# Fitting an antibody to an acidic helix and a hydrophobic strand

How can one binder satisfy glutamates that favor water and, right beside them, side chains that avoid it? That is the problem posed by this site on a Bacillota translation elongation factor EFTu/EF1A C-terminal domain-containing protein, where an acidic helix lies next to a strand bearing leucine and phenylalanine.

Target sequence: MLIVRADIKFNRPEGNTVESDGISTQYPLRPAFKFGDGLLFSGTIISNIPCDKFLYQESYHVNIEFPTIEGEAYEEIKPLINEGMILDIQNASRIIGTAKVLDFTYKK

Starting antibody Fv: VH: EVQLQQSGPGLVKPSQTLSLTCAISGDSTSPLGLSRNWIRQSPSRGLEWLGRTYPYPSRRNDYAVSVKSRITINPDTSKNQFSLQLNSVTPEDTAVYYCARPALLRVGGDLRIALGVWGQGTMVTVSS VL: QAVVTQPASVSGSPGQSITISCTGTSSNIGSKNYVSWYQQHPGKAPKLIIYEVSNRPSGISYRFSGSKSGNTASLTISGLQAEDEANYYCSSYSERRSFGGGTKVTVL

Structure prediction before any mutation:
């Protein structure tokens, strides 16, 4: 599977948002990441340093595991990945943040 | 739904260049990073992958060793097409030629990729 | 020296199960999960029926199943029907795609 090391940042929600200042890490987060038009893959965010919450507008250093980017999918996606690339983080169709790619590895 | 439509001549003389075109159409635009592939099929050799092009972010081609010296695959992203050229053909190049592209396969919330979108096939006979 | 090897033919009666083998090496089948299976009826393009060893695309009958043991992948067709009479190809992928020689399935 593809593993991406990245700096992630979540956007502050709009509208009638409650008083939360971030996204809880009590349960693993598995949002979608956009590698290109039509190329949305779910990735599990793994923080190297434990934290209770990802504060909005704050940058966090994480690993992102993409279990479905393996085999043929990896060979199709690998040419698209560059250091410094920005991936949109999405919840359904809404953009909720960004991930700046630092590097990537493939775990068999 | 994505479709591949092939065009090109069905008869080519020995030593000439075989030239085929594949047009991509359907509901979704072809993602720029996905490969565009050519495969051929003959009674004696079965299915044979010839090569692919990745048109984005920079063009990259991978060709089968058996045809590497004679093959060129060219993308034309402005027309949503890609082509095959096979130089110096012989009767051994007589086959049905297919273009193919990866399918985007959605299972629950997860996207998977496999080579699943194929053109209709073009029978090419190499004969005097 | 085909990269992967299939039997030339397999037959079965309606309602029975048949299995088609695809034997390669540790480098193209044993260590990788990139095996795909294609069904081809006369005069038609190959149709993807199994990818990543055991996954079915949407619209493929559950009667088709795939597995792998060591350097051998297998396609099983259960509840054999007349429409299953076709040629079946396995495909392996390391850096380049290879196809088996194909197996003609006959429904008796």
């Amino acid at each position: 599977m593809l593993i991406v090391r990245a700096d992630i940042k979540f956007n502050r929600p709009e509208g009638n948002t409650v008083e939360s200042d971030g996204i809880s890490t009590q349960y693993p987060l598995r949002p979608a990441f956009k590698f290109g038009d039509g190329l949305l893959f779910s990735g599990t965010i793994i923080s190297n340093i434990p934290c209770d919450k990802f504060l909005y507008q704050e940058s966090y250093h994480v690993n992102i595991e993409f279990p479905t980017i393996e085999g043929e999918a990896y060979e199709e996606i690998k040419p698209l990945i560059n250091e410094g690339m920005i991936l949109d983080i999405q919840n359904a169709s809404r953009i909720i943040g960004t991930a700046k790619v630092l590097d990537f590895t493939y775990k068999k | 739904e994505v479709q591949l439509q092939q065009s090109g001549p069905g008869l080519v003389k020995p030593s000439q260049t075989l030239s085929l075109t594949c047009a991509i159409s359907g509901d979704s635009t072809s993602p720029l990073g996905l490969s565009r592939n050519w495969i051929r099929q003959s009674p004696s050799r079965g299915l044979e992958w010839l090569g692919r092009t990745y048109p984005y972010p920079s063009r990259r081609n991978d060709y089968a060793v058996s045809v590497k010296s004679r093959i060129t695959i060219n993308p034309d992203t402005s027309k949503n097409q890609f082509s095959l050229q096979l130089n110096s053909v012989t009767p051994e190049d007589t086959a049905v030629y297919y273009c193919a592209r990866p399918a985007l396969l959605r299972v629950g919330g997860d996207l998977r990729i496999a080579l699943g979108v194929w053109g209709q096939g073009t029978m090419v006979t190499v004969s005097s | 020296q085909a990269v992967v090897t299939q039997p030339a033919s397999v037959s079965g009666s309606p309602g029975q199960s048949i299995t088609i083998s695809c034997t390669g090496t540790s480098s193209n089948i044993g260590s990788k999960n990139y095996v795909s299976w294609y069904q081809q009826h006369p005069g038609k393009a190959p149709k993807l029926i199994i990818y990543e060893v055991s996954n079915r695309p949407s619209g493929i009958s559950y009667r088709f199943s795939g597995s792998k043991s060591g350097n051998t992948a297998s396609l099983t067709i259960s509840g054999l029907q007349a429409e299953d009479e076709a040629n079946y190809y396995c495909s392996s992928y390391s850096e380049r795609r290879s196809f088996g020689g194909g197996t003609k399935v006959t429904v008796l």

All structures and binding effects here, however plausible, are computed rather than measured. H: and L: mark the antibody's heavy and light chains, and unprefixed residues belong to the target. Numbering is sequential along each chain. Each mutant is built from and compared with the current lead, initially the starting design.

## H:L104Y and H:R112L

Problem: In CDR-H3, H:L104 rests on L39 and H:R112 on T68. What do tyrosine and leucine do in their places?

Solution: Predicted affinity falls sharply, and no reliable pose emerges. Crowding at L39 or the loss of positive charge could be responsible.

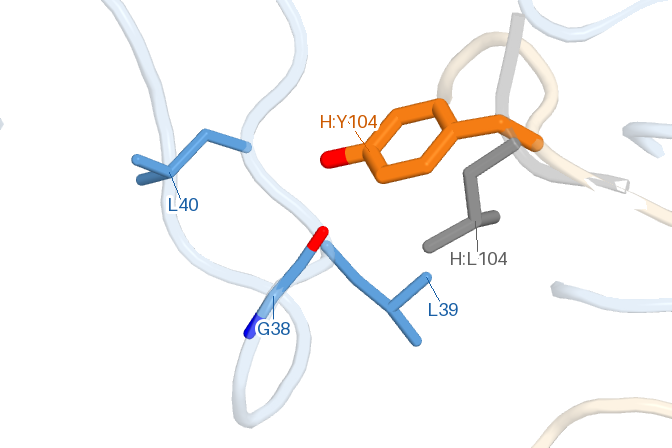
H:L104Y is overlaid on the earlier pose near G38, L39 and L40, with the old side chain gray, the new one orange and target residues blue. These views use one predicted model apiece and draw its polar contacts as dashes; a bond that most other predictions lack is treated as absent in the text.

## H:Y56Q and H:G109Y

Problem: H:Y56 only grazes L80, as H:G109 does S42. What happens when one loses a ring and the other gains one?

Solution: The pair is predicted to diminish binding greatly. The complex cannot be modelled reliably, though CDR-H3 may need glycine's small size or flexibility.

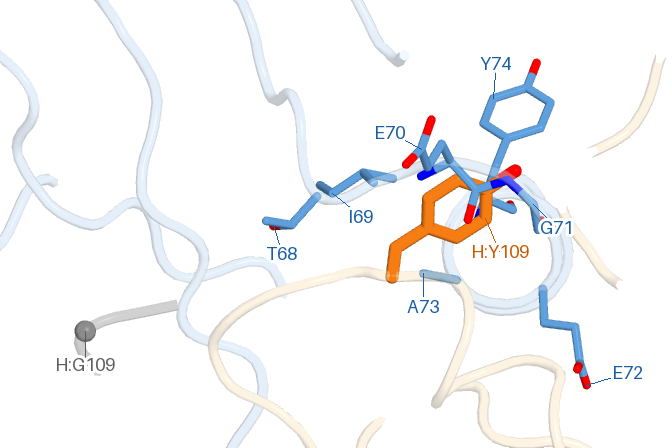
H:G109Y is overlaid on the earlier pose beside T68 through Y74.

## H:I113M and L:Y34I

Problem: H:I113 sits against A73 and E76, while L:Y34 touches G71 and hydrogen-bonds to Y106. How do methionine and isoleucine compare?

Solution: Predicted affinity falls. H:M113 keeps both partners, and L:I34 touches G71, E72 and E75 but cannot make the hydrogen bond. That loss, plus lost CDR-H3 contacts with L39 and T68, may outweigh gains such as a salt bridge from L:K32 to E75.

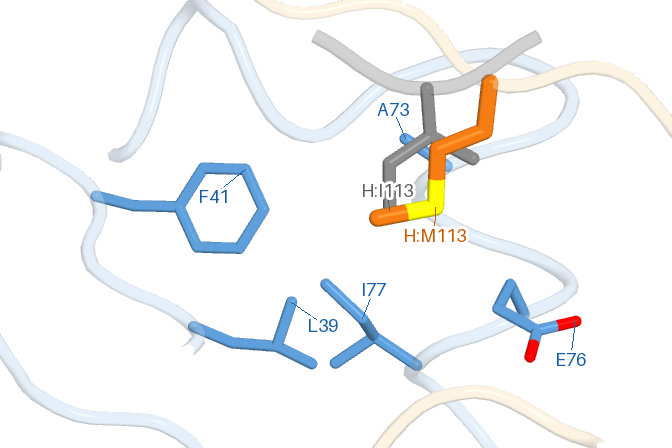
H:I113M appears with F41, A73 and E76.

## L:Y93F and L:E95K

Problem: In CDR-L3, L:Y93 leans on E75, and L:E95 has no lasting target contact. What comes of removing a hydroxyl and reversing a charge?

Solution: The mutations are predicted to boost binding, and this mutant becomes the current lead. L:F93 lies against G71, E72 and E75. L:K95 finds no steady partner, though its charge may suit the acidic surface from a distance. Either mutation could be responsible.

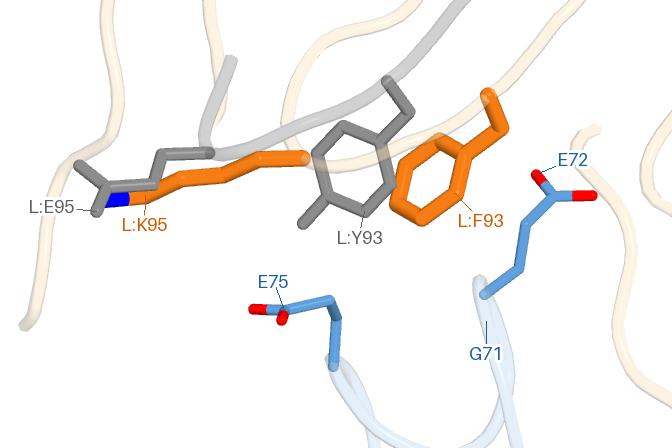
L:Y93F and L:E95K appear with G71, E72 and E75.

## H:T29N and H:L111W

Problem: H:T29 brushes D37, and H:L111 nestles against the strand's L39 and F41. How do asparagine and tryptophan fare?

Solution: Predicted affinity falls steeply. H:N29 has no stable contact, and H:W111 keeps F41 but trades L39 for L40. The large ring may fit the strand poorly, even though H:D110 gains a hydrogen bond to the S42 backbone.

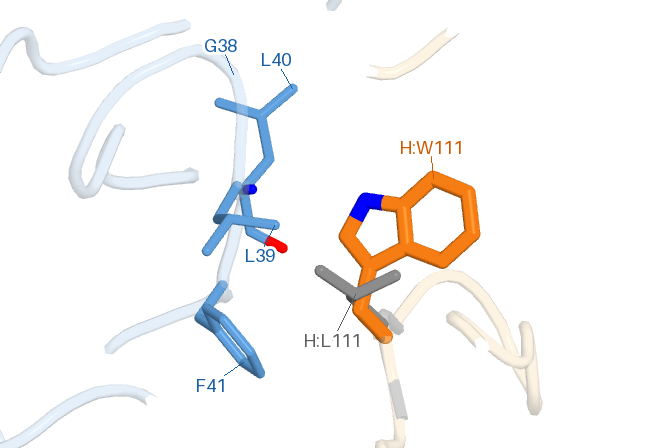
H:L111W appears with L39, L40 and F41.

## H:P102R and H:L111F

Problem: H:P102 presses against E76, and H:L111 covers L39 and F41. What follows from arginine and phenylalanine here?

Solution: The result is a large fall in predicted affinity, with no dependable pose. Arginine could in principle pair with E76, but losing proline's rigidity or enlarging the leucine may distort CDR-H3.

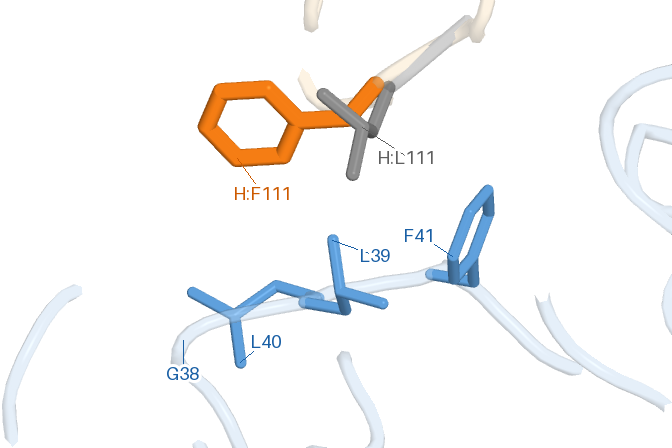
H:L111F appears beside G38 through F41.

## H:Y54N and H:I113Q

Problem: H:Y54 lies along E75, E76 and P79 and hydrogen-bonds to the E75 backbone, while H:I113 meets A73 and E76. What if both become amides?

Solution: This is predicted to diminish binding severely, leaving the pose uncertain. Amides can form hydrogen bonds, but probably cannot replace the nonpolar surface laid against the helix.

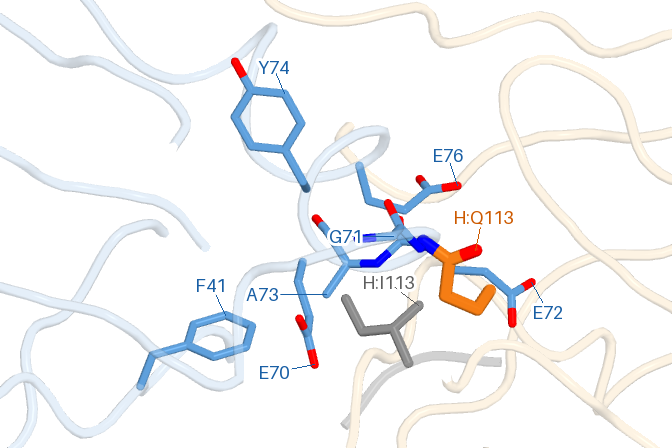
H:I113Q is overlaid on the earlier pose near F41, A73 and E76.

## L:F93Y and L:R97I

Problem: L:F93 contacts G71, E72 and E75, and L:R97 forms a salt bridge with E72. What is the effect of tyrosine and isoleucine?

Solution: Predicted affinity falls far, and the new contacts cannot be assigned. Isoleucine offers E72 no polar partner, a plausible cost, though the restored hydroxyl may also contribute.

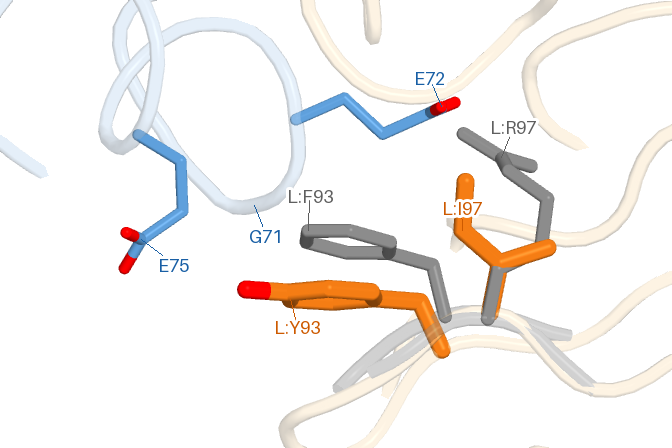
L:F93Y and L:R97I are overlaid on the earlier pose by G71, E72 and E75.

## H:I113T and L:Y34R

Problem: H:I113 touches A73 and E76, while L:Y34 now rests on E70 and G71. How does the site receive threonine and arginine?

Solution: Together they are predicted to diminish binding sharply. No trustworthy pose results, but the added charge may fail to make up for lost nonpolar and aromatic packing.

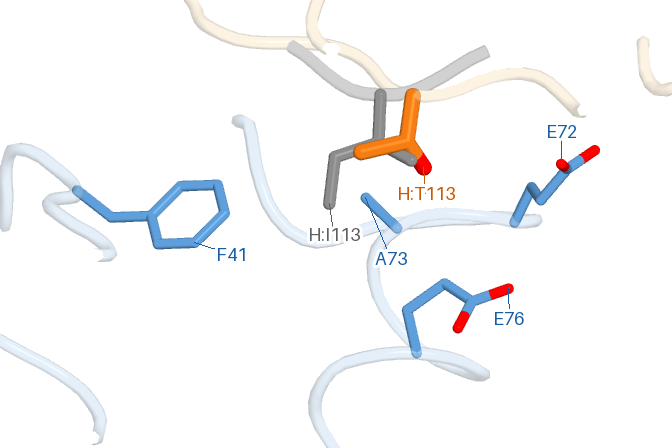
H:I113T appears with F41, E72, A73 and E76.

## H:L34N and H:D110R

Problem: H:L34 leans on E76, while H:D110 touches T68 and forms a salt bridge with R30. What do asparagine and arginine bring?

Solution: Predicted affinity falls heavily, and the pose is unresolved. H:R110 would face a like charge in R30, so repulsion is a reasonable suspect, alongside the loss of leucine's packing.

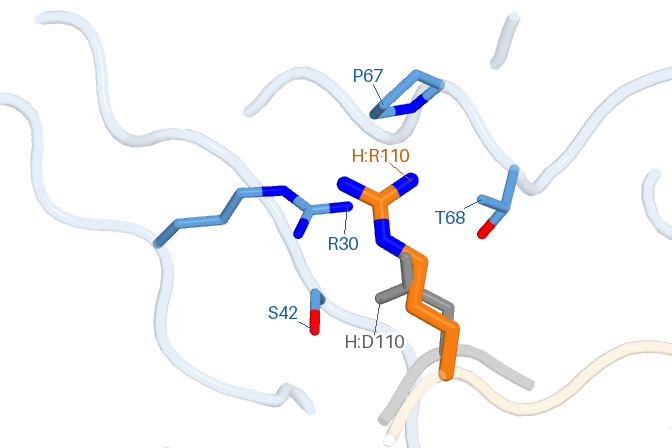
H:D110R is overlaid on the earlier pose near R30, S42 and T68.

## H:L111F and L:R97H

Problem: H:L111 spans L39 and F41, and L:R97 pairs with E72. What happens with a ring at each position?

Solution: The combination is predicted to diminish binding. H:F111 shifts from L39 to L40 as tryptophan does, and H:D110 again bonds to the S42 backbone. L:H97 touches E72 without a salt bridge or hydrogen bond. Either lost interaction could matter.

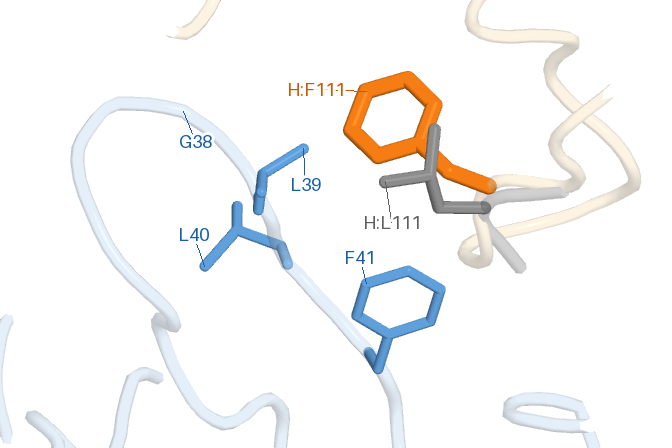
H:L111F appears with L39, L40 and F41.

## H:D110Y and L:S36Y

Problem: H:D110 engages R30 and T68, while L:S36 scarcely reaches E72. How do two tyrosines perform?

Solution: Predicted affinity falls. H:Y110 hydrogen-bonds to R30 and lies against R30, S42 and T68, while L:Y36 still only skims E72. The extra packing may be worth less than the charge pair it replaces.

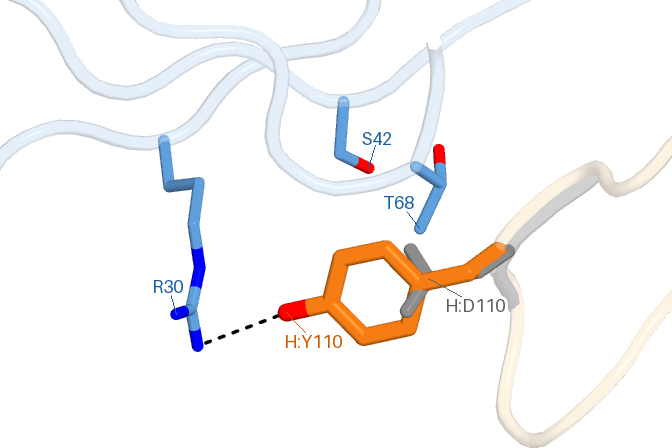
H:D110Y appears with R30, S42 and T68.

## H:S35V and L:F93T

Problem: H:S35 hydrogen-bonds to E76 through both backbone and side chain, and L:F93 covers G71, E72 and E75. What if they become valine and threonine?

Solution: These mutations are predicted to diminish binding greatly, and no convincing pose remains. Valine lacks the hydroxyl that holds E76 and threonine lacks the ring, so both may loosen the grip on the helix.

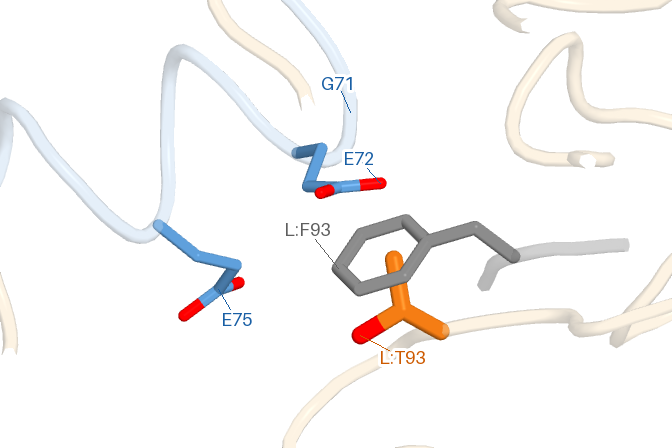
L:F93T appears with G71, E72 and E75.

## H:R106L and L:R97Y

Problem: H:R106 has no persistent target contact, whereas L:R97 makes the salt bridge to E72. What comes of exchanging them for leucine and tyrosine?

Solution: Predicted affinity rises, making this mutant the current lead. L:Y97 both rests against E72 and hydrogen-bonds to it, a combination seen with neither isoleucine nor histidine. That may explain the gain, although H:L106, still without a steady partner, could help indirectly.

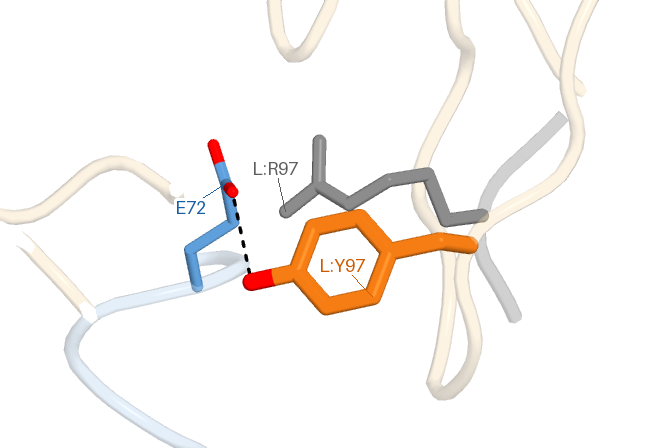
L:R97Y appears beside E72.

## H:P31N and L:Y34H

Problem: In the current lead, H:P31 sits on L39, while L:Y34 touches E70 and G71 and hydrogen-bonds to E70. How do asparagine and histidine compare?

Solution: They are predicted to diminish binding. H:N31 leaves L39, and L:H34 keeps only G71. Nearby, H:L32 reaches D37 but H:L34 loses E76. Thinner coverage of the site is the likely cause.

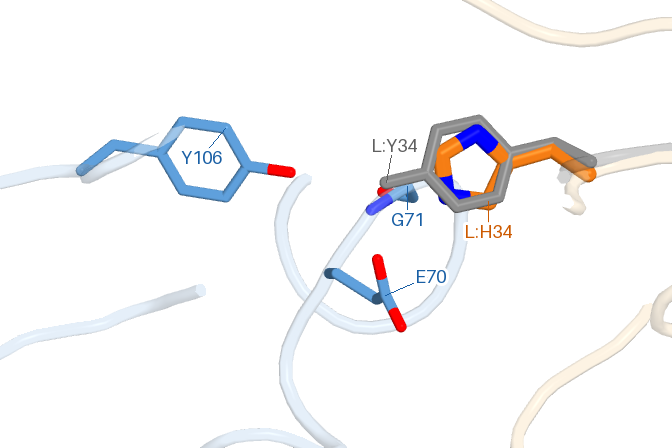
L:Y34H appears with E70, G71 and Y106.

## H:L111V and L:Y34H

Problem: H:L111 meets L39 and F41, and L:Y34 holds E70 and G71. What do the smaller valine and histidine do?

Solution: Predicted affinity falls. H:V111 reaches only F41, L:H34 keeps both neighbors without the E70 hydrogen bond, and H:D110 slips off T68. Both replacements may simply be too short.

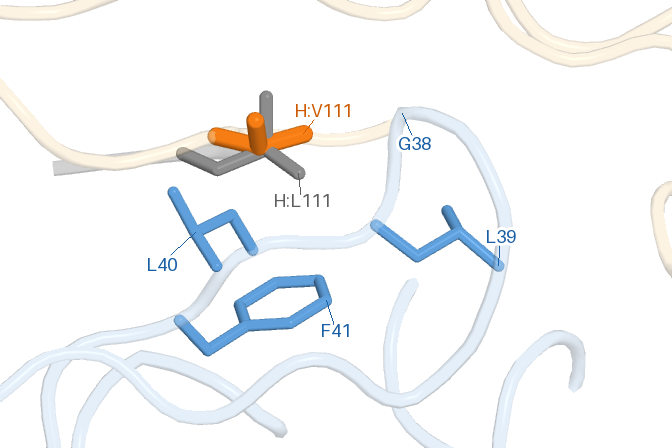
H:L111V appears with L39, L40 and F41.

## H:R112K and L:F93Y

Problem: H:R112 lies against T68, and L:F93 against G71, E72 and E75. What is the effect of two conservative swaps?

Solution: The pair is predicted to diminish binding. H:K112 and L:Y93 keep the same partners, so their contacts do not explain the result. L:E52 comes close to E70, which may add repulsion.

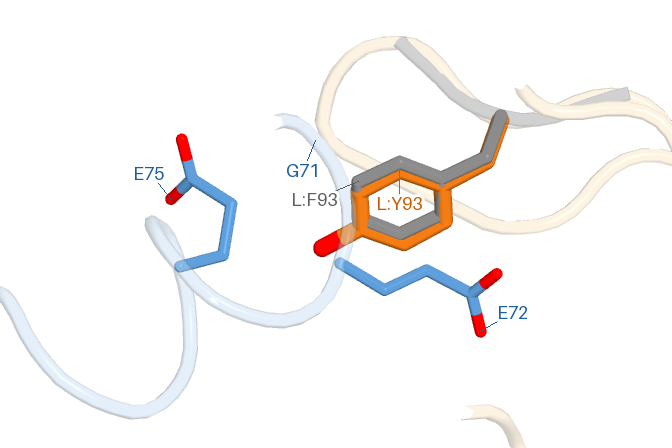
L:F93Y appears with G71, E72 and E75.

## The resulting design

The best design carries H:R106L, L:Y93F, L:E95K and L:R97Y. Its predicted affinity is higher than that of the starting design, and its interface is modelled with moderate confidence.

Final sequence: VH: EVQLQQSGPGLVKPSQTLSLTCAISGDSTSPLGLSRNWIRQSPSRGLEWLGRTYPYPSRRNDYAVSVKSRITINPDTSKNQFSLQLNSVTPEDTAVYYCARPALLLVGGDLRIALGVWGQGTMVTVSS VL: QAVVTQPASVSGSPGQSITISCTGTSSNIGSKNYVSWYQQHPGKAPKLIIYEVSNRPSGISYRFSGSKSGNTASLTISGLQAEDEANYYCSSFSKRYSFGGGTKVTVL

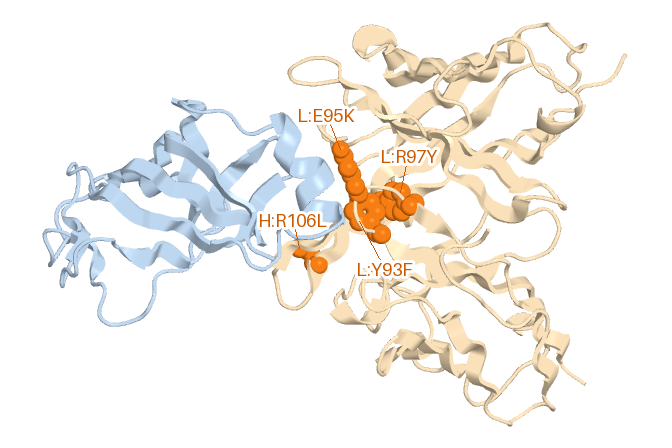
The whole final complex shows the target in pale blue, the binder in pale orange and the mutated side chains as orange spheres.

## What this target wants from a binder

Because the mutations come in pairs, preferences at single positions are inferences. Along the acidic helix and the loop before it, the predictions favor packing combined with hydrogen-bond donors. H:S35 bonds to E76, H:Y54 to the E75 backbone, L:Y34 to E70 and L:Y97 to E72. Nonpolar H:L34, H:P102, H:I113 and L:F93 fill in around them, and H:R52 forms a salt bridge with E75.

On the strand, the predictions favor medium-sized hydrophobic side chains: H:P31 and H:L104 on L39, and H:L111 across L39 and F41. Nearby, they favor the acidic H:D110 opposite R30, with H:R112 against T68.

They argue against enlarging or shortening H:L111, making H:I113 polar, removing the charge of H:D110, or stripping the hydroxyls that bond to the helix and loop. Positive charge is no general recipe for this acidic site, since every mutant that introduces an arginine is predicted to bind much more weakly.